Designing a minibinder against a PemK-like protein

How can a small protein grip a surface where positive and negative charges lie among scattered nonpolar side chains? Covering the nonpolar patches takes water away from their polar neighbours, which then need new partners. This is the problem posed by a site spanning loops, a strand and helices on the target, a PemK-like protein from Pseudomonadota.

Target sequence: MAITFTPNVGELIECDFGEFLTPPPNPIFDGIISPEIIKKRLVVVLNGRLPNECVLVVPISSSGNPNAVTRGFHVHLPTKLITVTKFYDRRDRWAIADCMTHVSKKRLFPIWNGPTLVKDYLPREVVTAIQKAAIKSLSASALLAPDVVAAPPKSTAK

Starting binder sequence: SEEELLEEIRGLSAREFLDFSREQFEAGTNFRSVRGYQALIDRAKELDFSGLSDEEREQVEEYVLMYEKDREYWLEMEQ

Every structure and outcome here is computed, not measured. In each round, a script edits the current lead, meaning the best design so far, and the edits carry forward only if the variant ranks higher. Edits always refer to the binder.

1. Binder Glu23, in helix 2, has no lasting contact with the target, while loop residue Arg32 forms a salt bridge with target Glu125. What does E23G + R32Y do? The variant ranks lower than the starting design and cannot be placed reliably on the target. Tyrosine lacks the charge for the salt bridge, and glycine tends to loosen a helix, so either edit could be responsible.

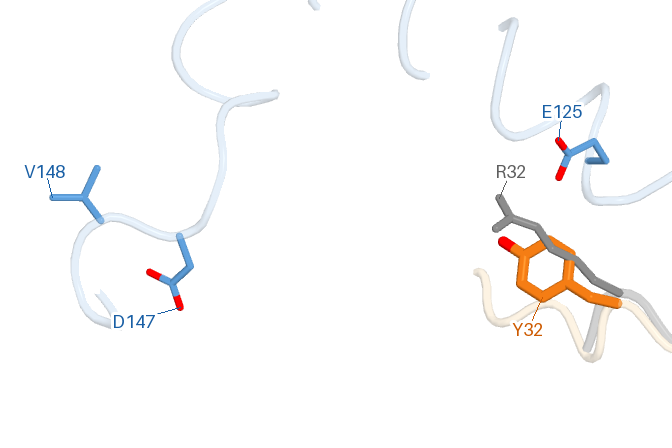
R32Y with target Glu125, Asp147 and Val148, showing the old side chain in gray, the new one in orange and target residues in blue. These views use one predicted model apiece and draw its polar contacts as dashes; the text counts only contacts that most of the models share.

2. Phe25, in binder helix 2, only grazes target Val9 and Arg124. How does F25H fare? It is predicted to improve binding, and the variant becomes the current lead. His25 settles against target Val9. A smaller, more polar ring probably suits a spot where a nonpolar side chain lies among polar groups.

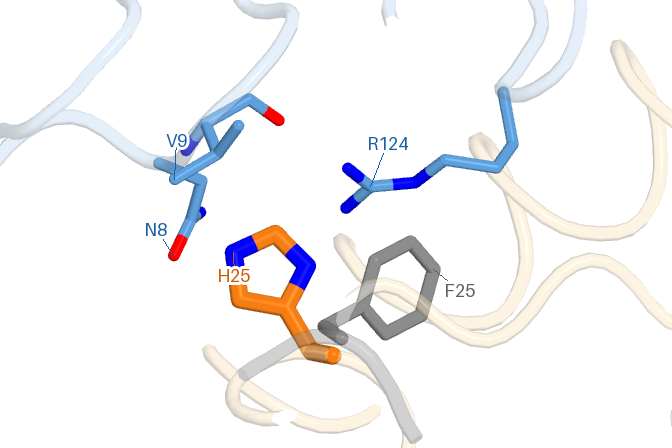
F25H beside target Asn8, Val9 and Arg124.

3. What follows from L65S, at a leucine in binder helix 4 that rests against target Tyr121? The design ranks far lower, and the modelling finds no convincing arrangement of the complex. Serine is short and polar, so it probably cannot replace the nonpolar surface that leucine lays against the aromatic ring.

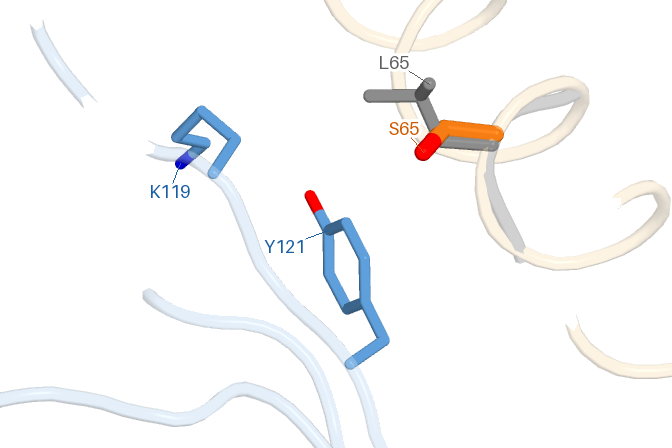
L65S overlaid on the earlier pose, with target Lys119 and Tyr121.

4. The next binder residue, Met66, lies against target Asn8 and Tyr121. Is M66R expected to help or hurt? It is expected to hurt badly, leaving the binder's placement uncertain. Arginine is long and flexible like methionine, but its bulky, charged tip is likely costly to bury against these uncharged residues.

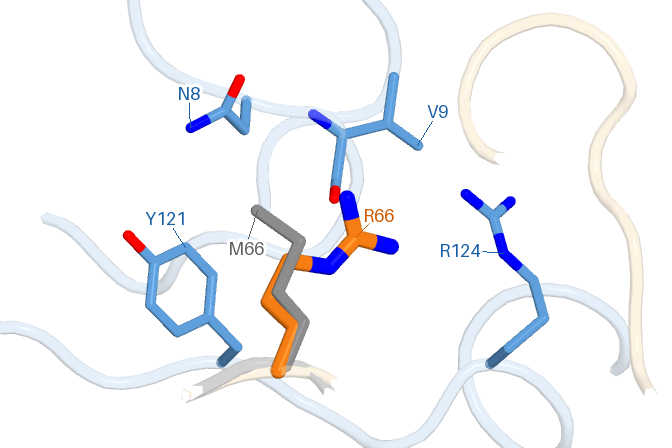
M66R overlaid on the earlier pose, with target Asn8, Val9, Tyr121 and Arg124.

5. Asp70, in binder helix 4, forms a hydrogen bond with the backbone of target Arg124. Where does D70H rank? It ranks far lower than the current lead, with no dependable model of the complex. A compact carboxylate is a good acceptor for a backbone NH, and histidine's larger, mostly neutral ring probably cannot reproduce that interaction.

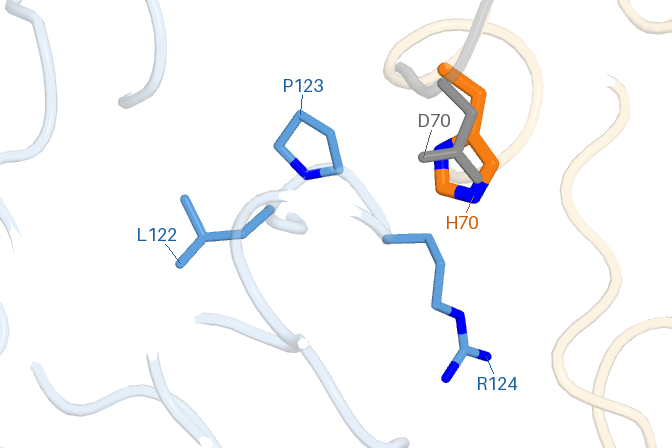
D70H near target Leu122, Pro123 and Arg124.

6. Glu62, in binder helix 4, makes a hydrogen bond to target Asn8 and a salt bridge with target Lys119. What is the effect of E62N? The variant is superior by the score and takes over as the current lead. Asn62 both touches and hydrogen-bonds to target Tyr121, and the backbone of binder His25 gains a hydrogen bond to target Arg124. These contacts appear to outweigh the salt bridge, perhaps because a neutral amide is easier to draw out of water.

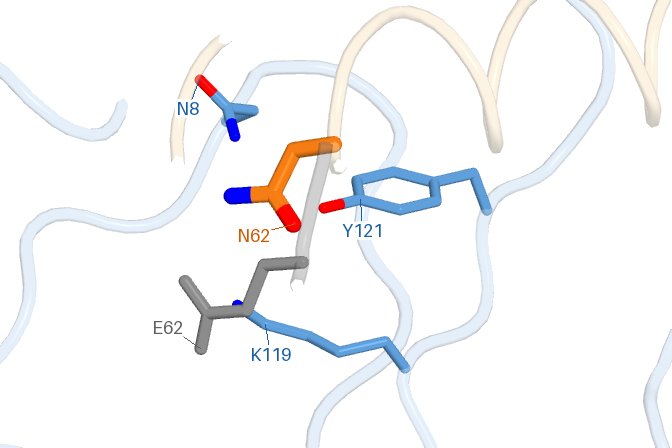
E62N with target Asn8, Lys119 and Tyr121.

7. Further along binder helix 4, Tyr73 covers target Pro123 and Glu125, while Glu76 just brushes target Lys80. How does Y73E + E76Y compare with the current lead? The swap is predicted to impair binding severely, and no trustworthy pose emerges. Trading the ring at 73 for a negative charge beside target Glu125 is a plausible cause, although the two edits cannot be separated here.

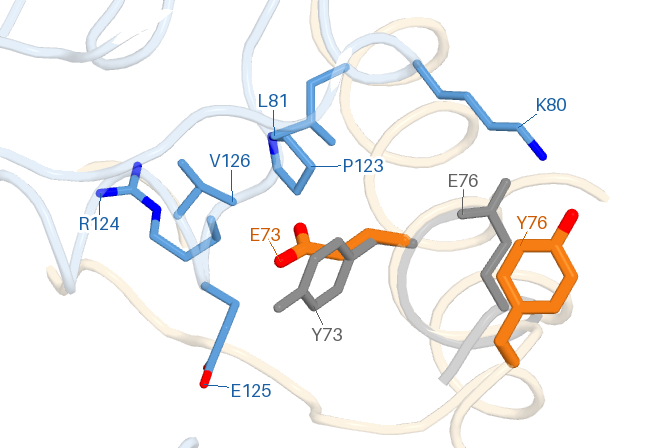
Y73E + E76Y overlaid on the earlier pose, with target residues including Lys80, Pro123 and Glu125.

8. Binder Asn62 now sits against target Tyr121 and hydrogen-bonds to it. What happens with N62Y? The design ranks far lower. Tyr62 contacts target Asn8 and Tyr121 and hydrogen-bonds to the backbone of Val9, but the binder shifts. Its His25 loses contact with target Asn8, along with hydrogen bonds to Val9 and Arg124. The large ring seems to win its own contacts at the expense of those made by helix 2.

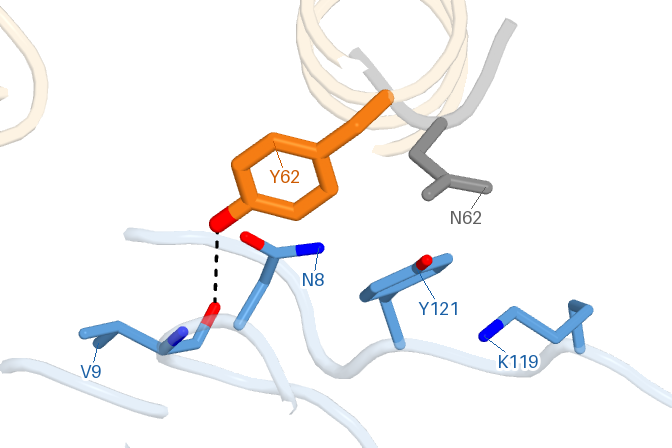
N62Y among target Asn8, Val9, Lys119 and Tyr121.

9. Gln59, in binder helix 4, has no consistent partner on the target at this stage. Does Q59N change the ranking? The ranking is essentially unchanged, and the edit is not kept. The pose moves, but Asn59 finds no partner either, which may explain why shortening the side chain matters little.

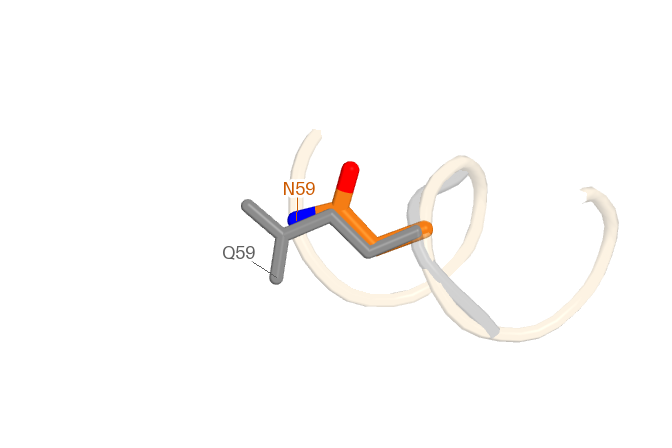
Q59N, with no target residue near enough to be drawn.

10. What does D70T do at the binder aspartate that hydrogen-bonds to the backbone of target Arg124? It is expected to hurt greatly, and the binder has no well-defined position. Threonine can form hydrogen bonds, but it probably lacks the reach and charge needed here, and its branched shape is poorly suited to a helix.

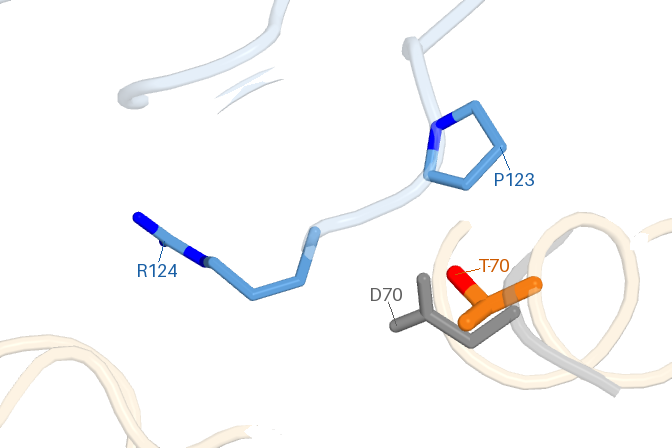
D70T overlaid on the earlier pose, with target Pro123 and Arg124.

11. Binder Asp70 holds the backbone of target Arg124, and binder Tyr73 lies over target Pro123 and Glu125. How does D70H + Y73K turn out? By the score it is far inferior, and its contacts cannot be modelled reliably. D70H alone carries a large penalty in round 5, so lysine at 73 evidently fails to rescue it, though the lysine's own effect is unknown.

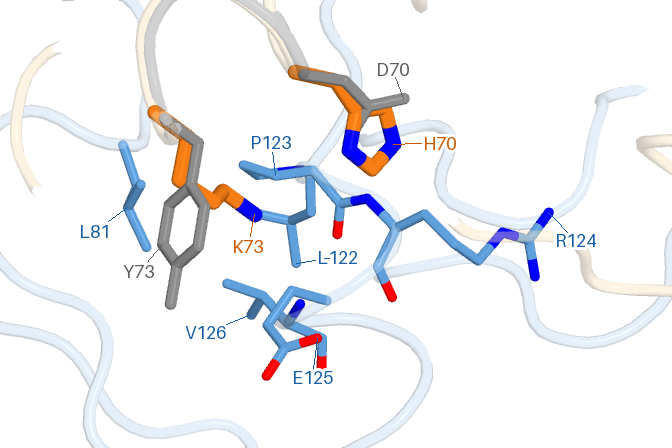
D70H + Y73K overlaid on the earlier pose, with target residues including Pro123, Arg124 and Glu125.

12. Binder loop residue Asn30 touches target Arg124 and hydrogen-bonds to Glu125, whereas Glu78, in binder helix 4, makes no regular contact. What comes of N30S + E78Q? The pair ranks higher, and both edits enter the current lead. Ser30 keeps only the bond to Glu125, and Gln78 remains unengaged. Binder Leu65 gains contact with target Lys119, and binder Lys69 with target Tyr121, while binder His25 loses its contact with Asn8 and a hydrogen bond to Arg124. The smaller serine may let helix 4 settle differently, or removing a charge at 78 may help; neither edit can be credited alone.

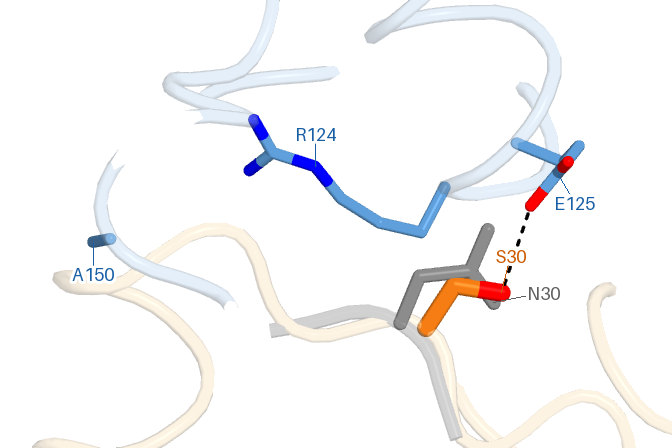
N30S near target Arg124, Glu125 and Ala150.

13. Arg32, in the same binder loop, pairs its charge with target Glu125. What is predicted for R32V? The edit is predicted to impair binding sharply. Val32 has no stable target contact, and binder Leu65 loses its contact with target Lys119. This single edit suggests that a long, positive side chain at 32 matters, which also fits round 1.

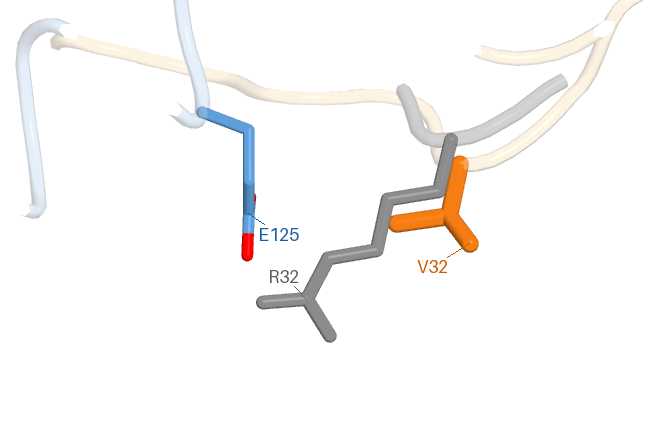
R32V with target Glu125.

14. Binder Leu65 now spans target Lys119 and Tyr121. How does L65V compare? The variant ranks lower. Val65 still touches Tyr121 but no longer reaches Lys119. Together with the larger penalty for serine in round 3, this suggests that the position needs both nonpolar character and length.

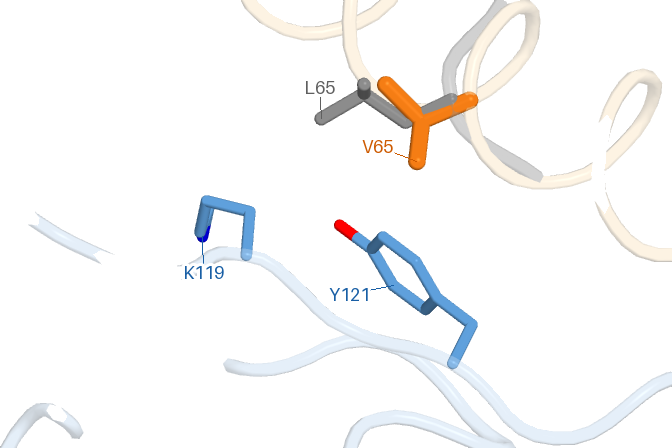
L65V beside target Lys119 and Tyr121.

15. Trp74, in binder helix 4, leans on target Glu125. Is W74K expected to help or hurt? The edit is expected to hurt. Lys74 forms a salt bridge with Glu125, but binder Ser30 and Arg32 both lose their bonds to that residue. Binder Leu65 also parts from target Lys119, although binder His25 and Asn62 gain packing against target Asn8 and Tyr121, respectively. The lysine apparently competes for a carboxylate that already has suitable partners.

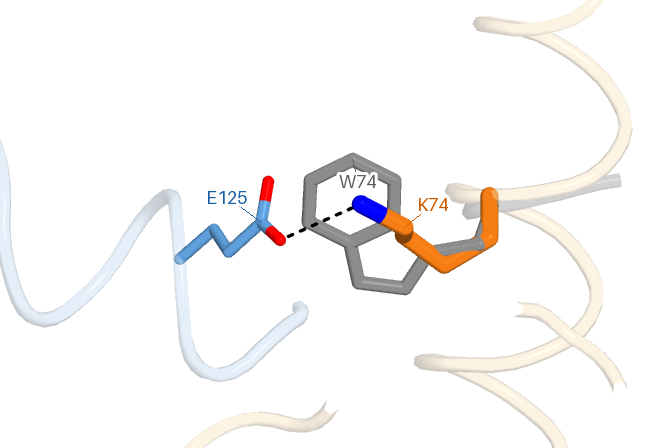
W74K next to target Glu125.

16. Binder Asp70 still hydrogen-bonds to the backbone of target Arg124. Where does D70Y place the design? It ranks far lower. Tyr70 lies against target Pro123 and Arg124 without making that bond. Binder Trp74 gains a hydrogen bond to target Glu125, but binder Arg32 loses its salt bridge, and binder His25 and Tyr73 lose contact with target Val9 and Val126, respectively. As with histidine and threonine, the likely problem is the loss of a small, well-placed, charged acceptor.

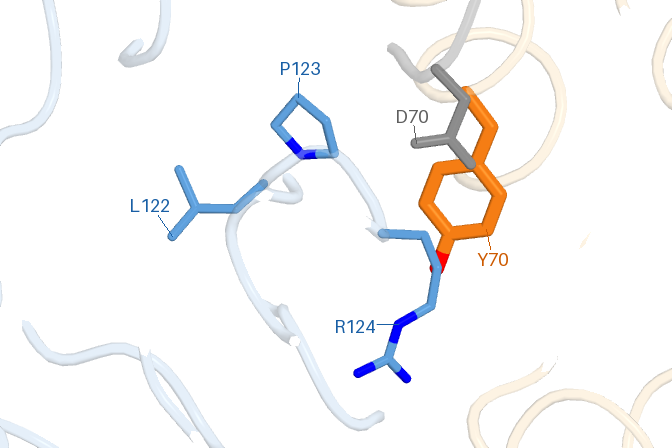
D70Y with target Leu122, Pro123 and Arg124.

17. What is the result of M66V, at the binder methionine that contacts target Asn8 and Tyr121? The variant is markedly inferior by the score. Val66 touches only Tyr121. Binder Gln59 loses a hydrogen bond that it makes to target Asn8 in the current lead, and binder Asn62 exchanges its hydrogen bond to Tyr121 for simple packing. Taken with round 4, this suggests that methionine fits by being long, flexible and uncharged.

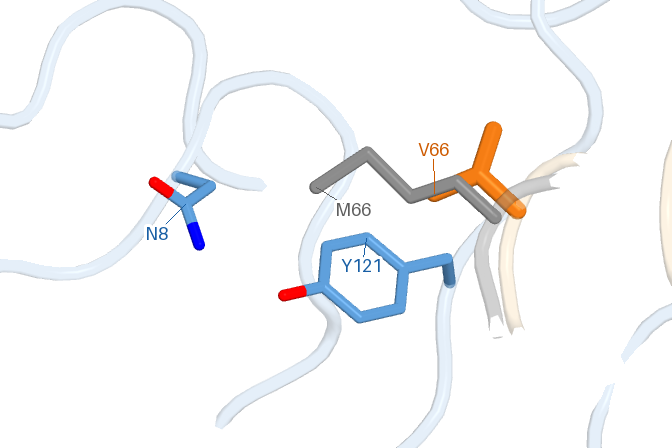
M66V near target Asn8 and Tyr121.

18. Binder Tyr73 rests across target Pro123, Glu125 and Val126. What happens when Y73F removes its hydroxyl? Binding is predicted to be greatly impaired, and no reliable pose is found. The contacts do not explain this, since they show no hydrogen bond from that hydroxyl to the target.

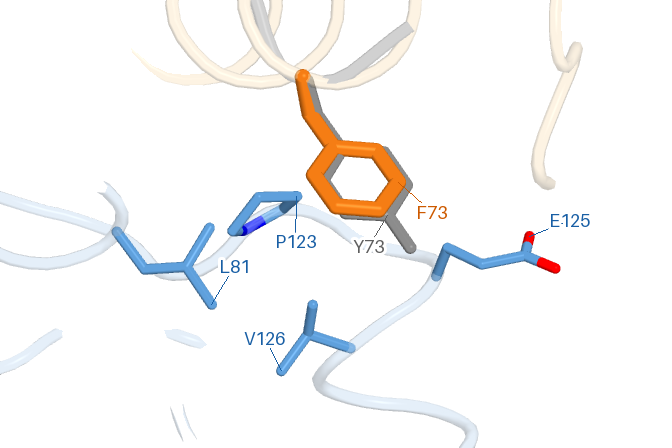
Y73F overlaid on the earlier pose, with target Leu81, Pro123, Glu125 and Val126.

19. Asp19, in binder helix 2, has no persistent target contact, while binder Leu65 meets target Lys119 and Tyr121. How does D19E + L65V fare? The combination ranks far lower. Glu19 finds no partner, and Val65 touches only Tyr121. Binder Gln59 loses its bond to target Asn8, and binder Lys69 its contact with Tyr121. Because L65V alone costs less in round 14, D19E seems to add to the penalty, perhaps indirectly.

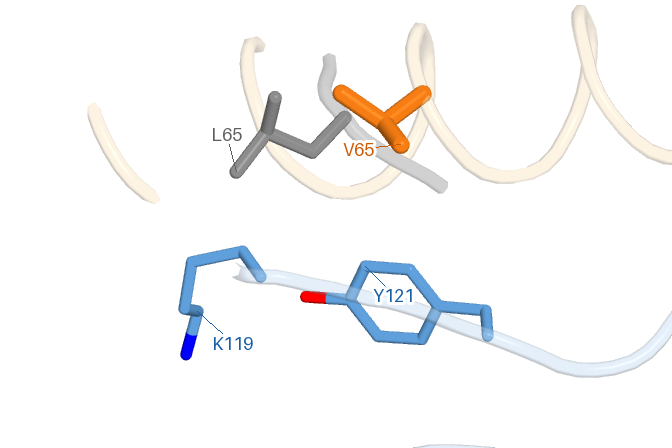
L65V with target Lys119 and Tyr121.

The best design overall comes from round 12. It carries F25H + N30S + E62N + E78Q, ranks far higher than the start, and has a confidently predicted interface.

Final binder sequence: SEEELLEEIRGLSAREFLDFSREQHEAGTSFRSVRGYQALIDRAKELDFSGLSDEEREQVENYVLMYEKDREYWLEMQQ

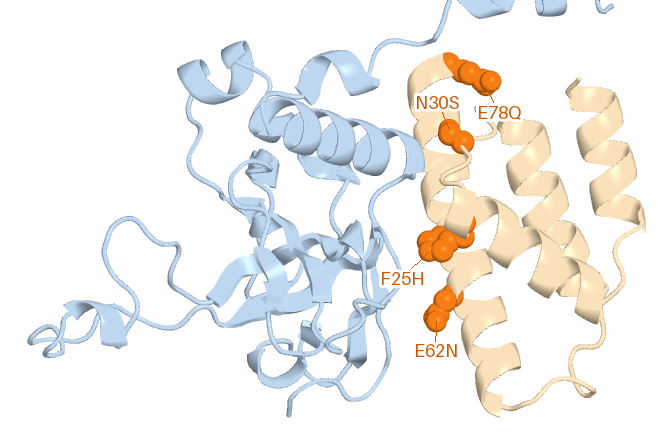
The whole final complex, with the target in pale blue, the binder in pale orange and side chains that differ from the start as orange spheres.

The predictions favor a binder whose helix 4 follows the target from Lys119 to Val126. Around target Tyr121, they favor nonpolar side chains with enough reach, binder Leu65 and Met66, beside a small neutral amide at 62. Further along, they favor aspartate at 70 for the backbone of target Arg124, and tyrosine at 73 over target Pro123, Glu125 and Val126. Target Glu125 is best served by binder Ser30 as a hydrogen-bond donor, Arg32 as a positive partner and Trp74 as a broad packing surface. Histidine at 25 suits target Val9.

Binder Lys69 forms a salt bridge with target Asp120 and a hydrogen bond to the backbone of target Leu81, and binder Glu76 pairs with target Lys80, though no round isolates either binder residue.

The predictions argue against shortening 65 or 66, putting arginine at 66 or a bulky ring at 62, replacing Asp70, removing the charge at 32, or crowding target Glu125 with a lysine at 74. Even phenylalanine is a poor predicted substitute at 73. Overall, they favor side chains that fit the existing network of contacts over those that add a contact while displacing their neighbours.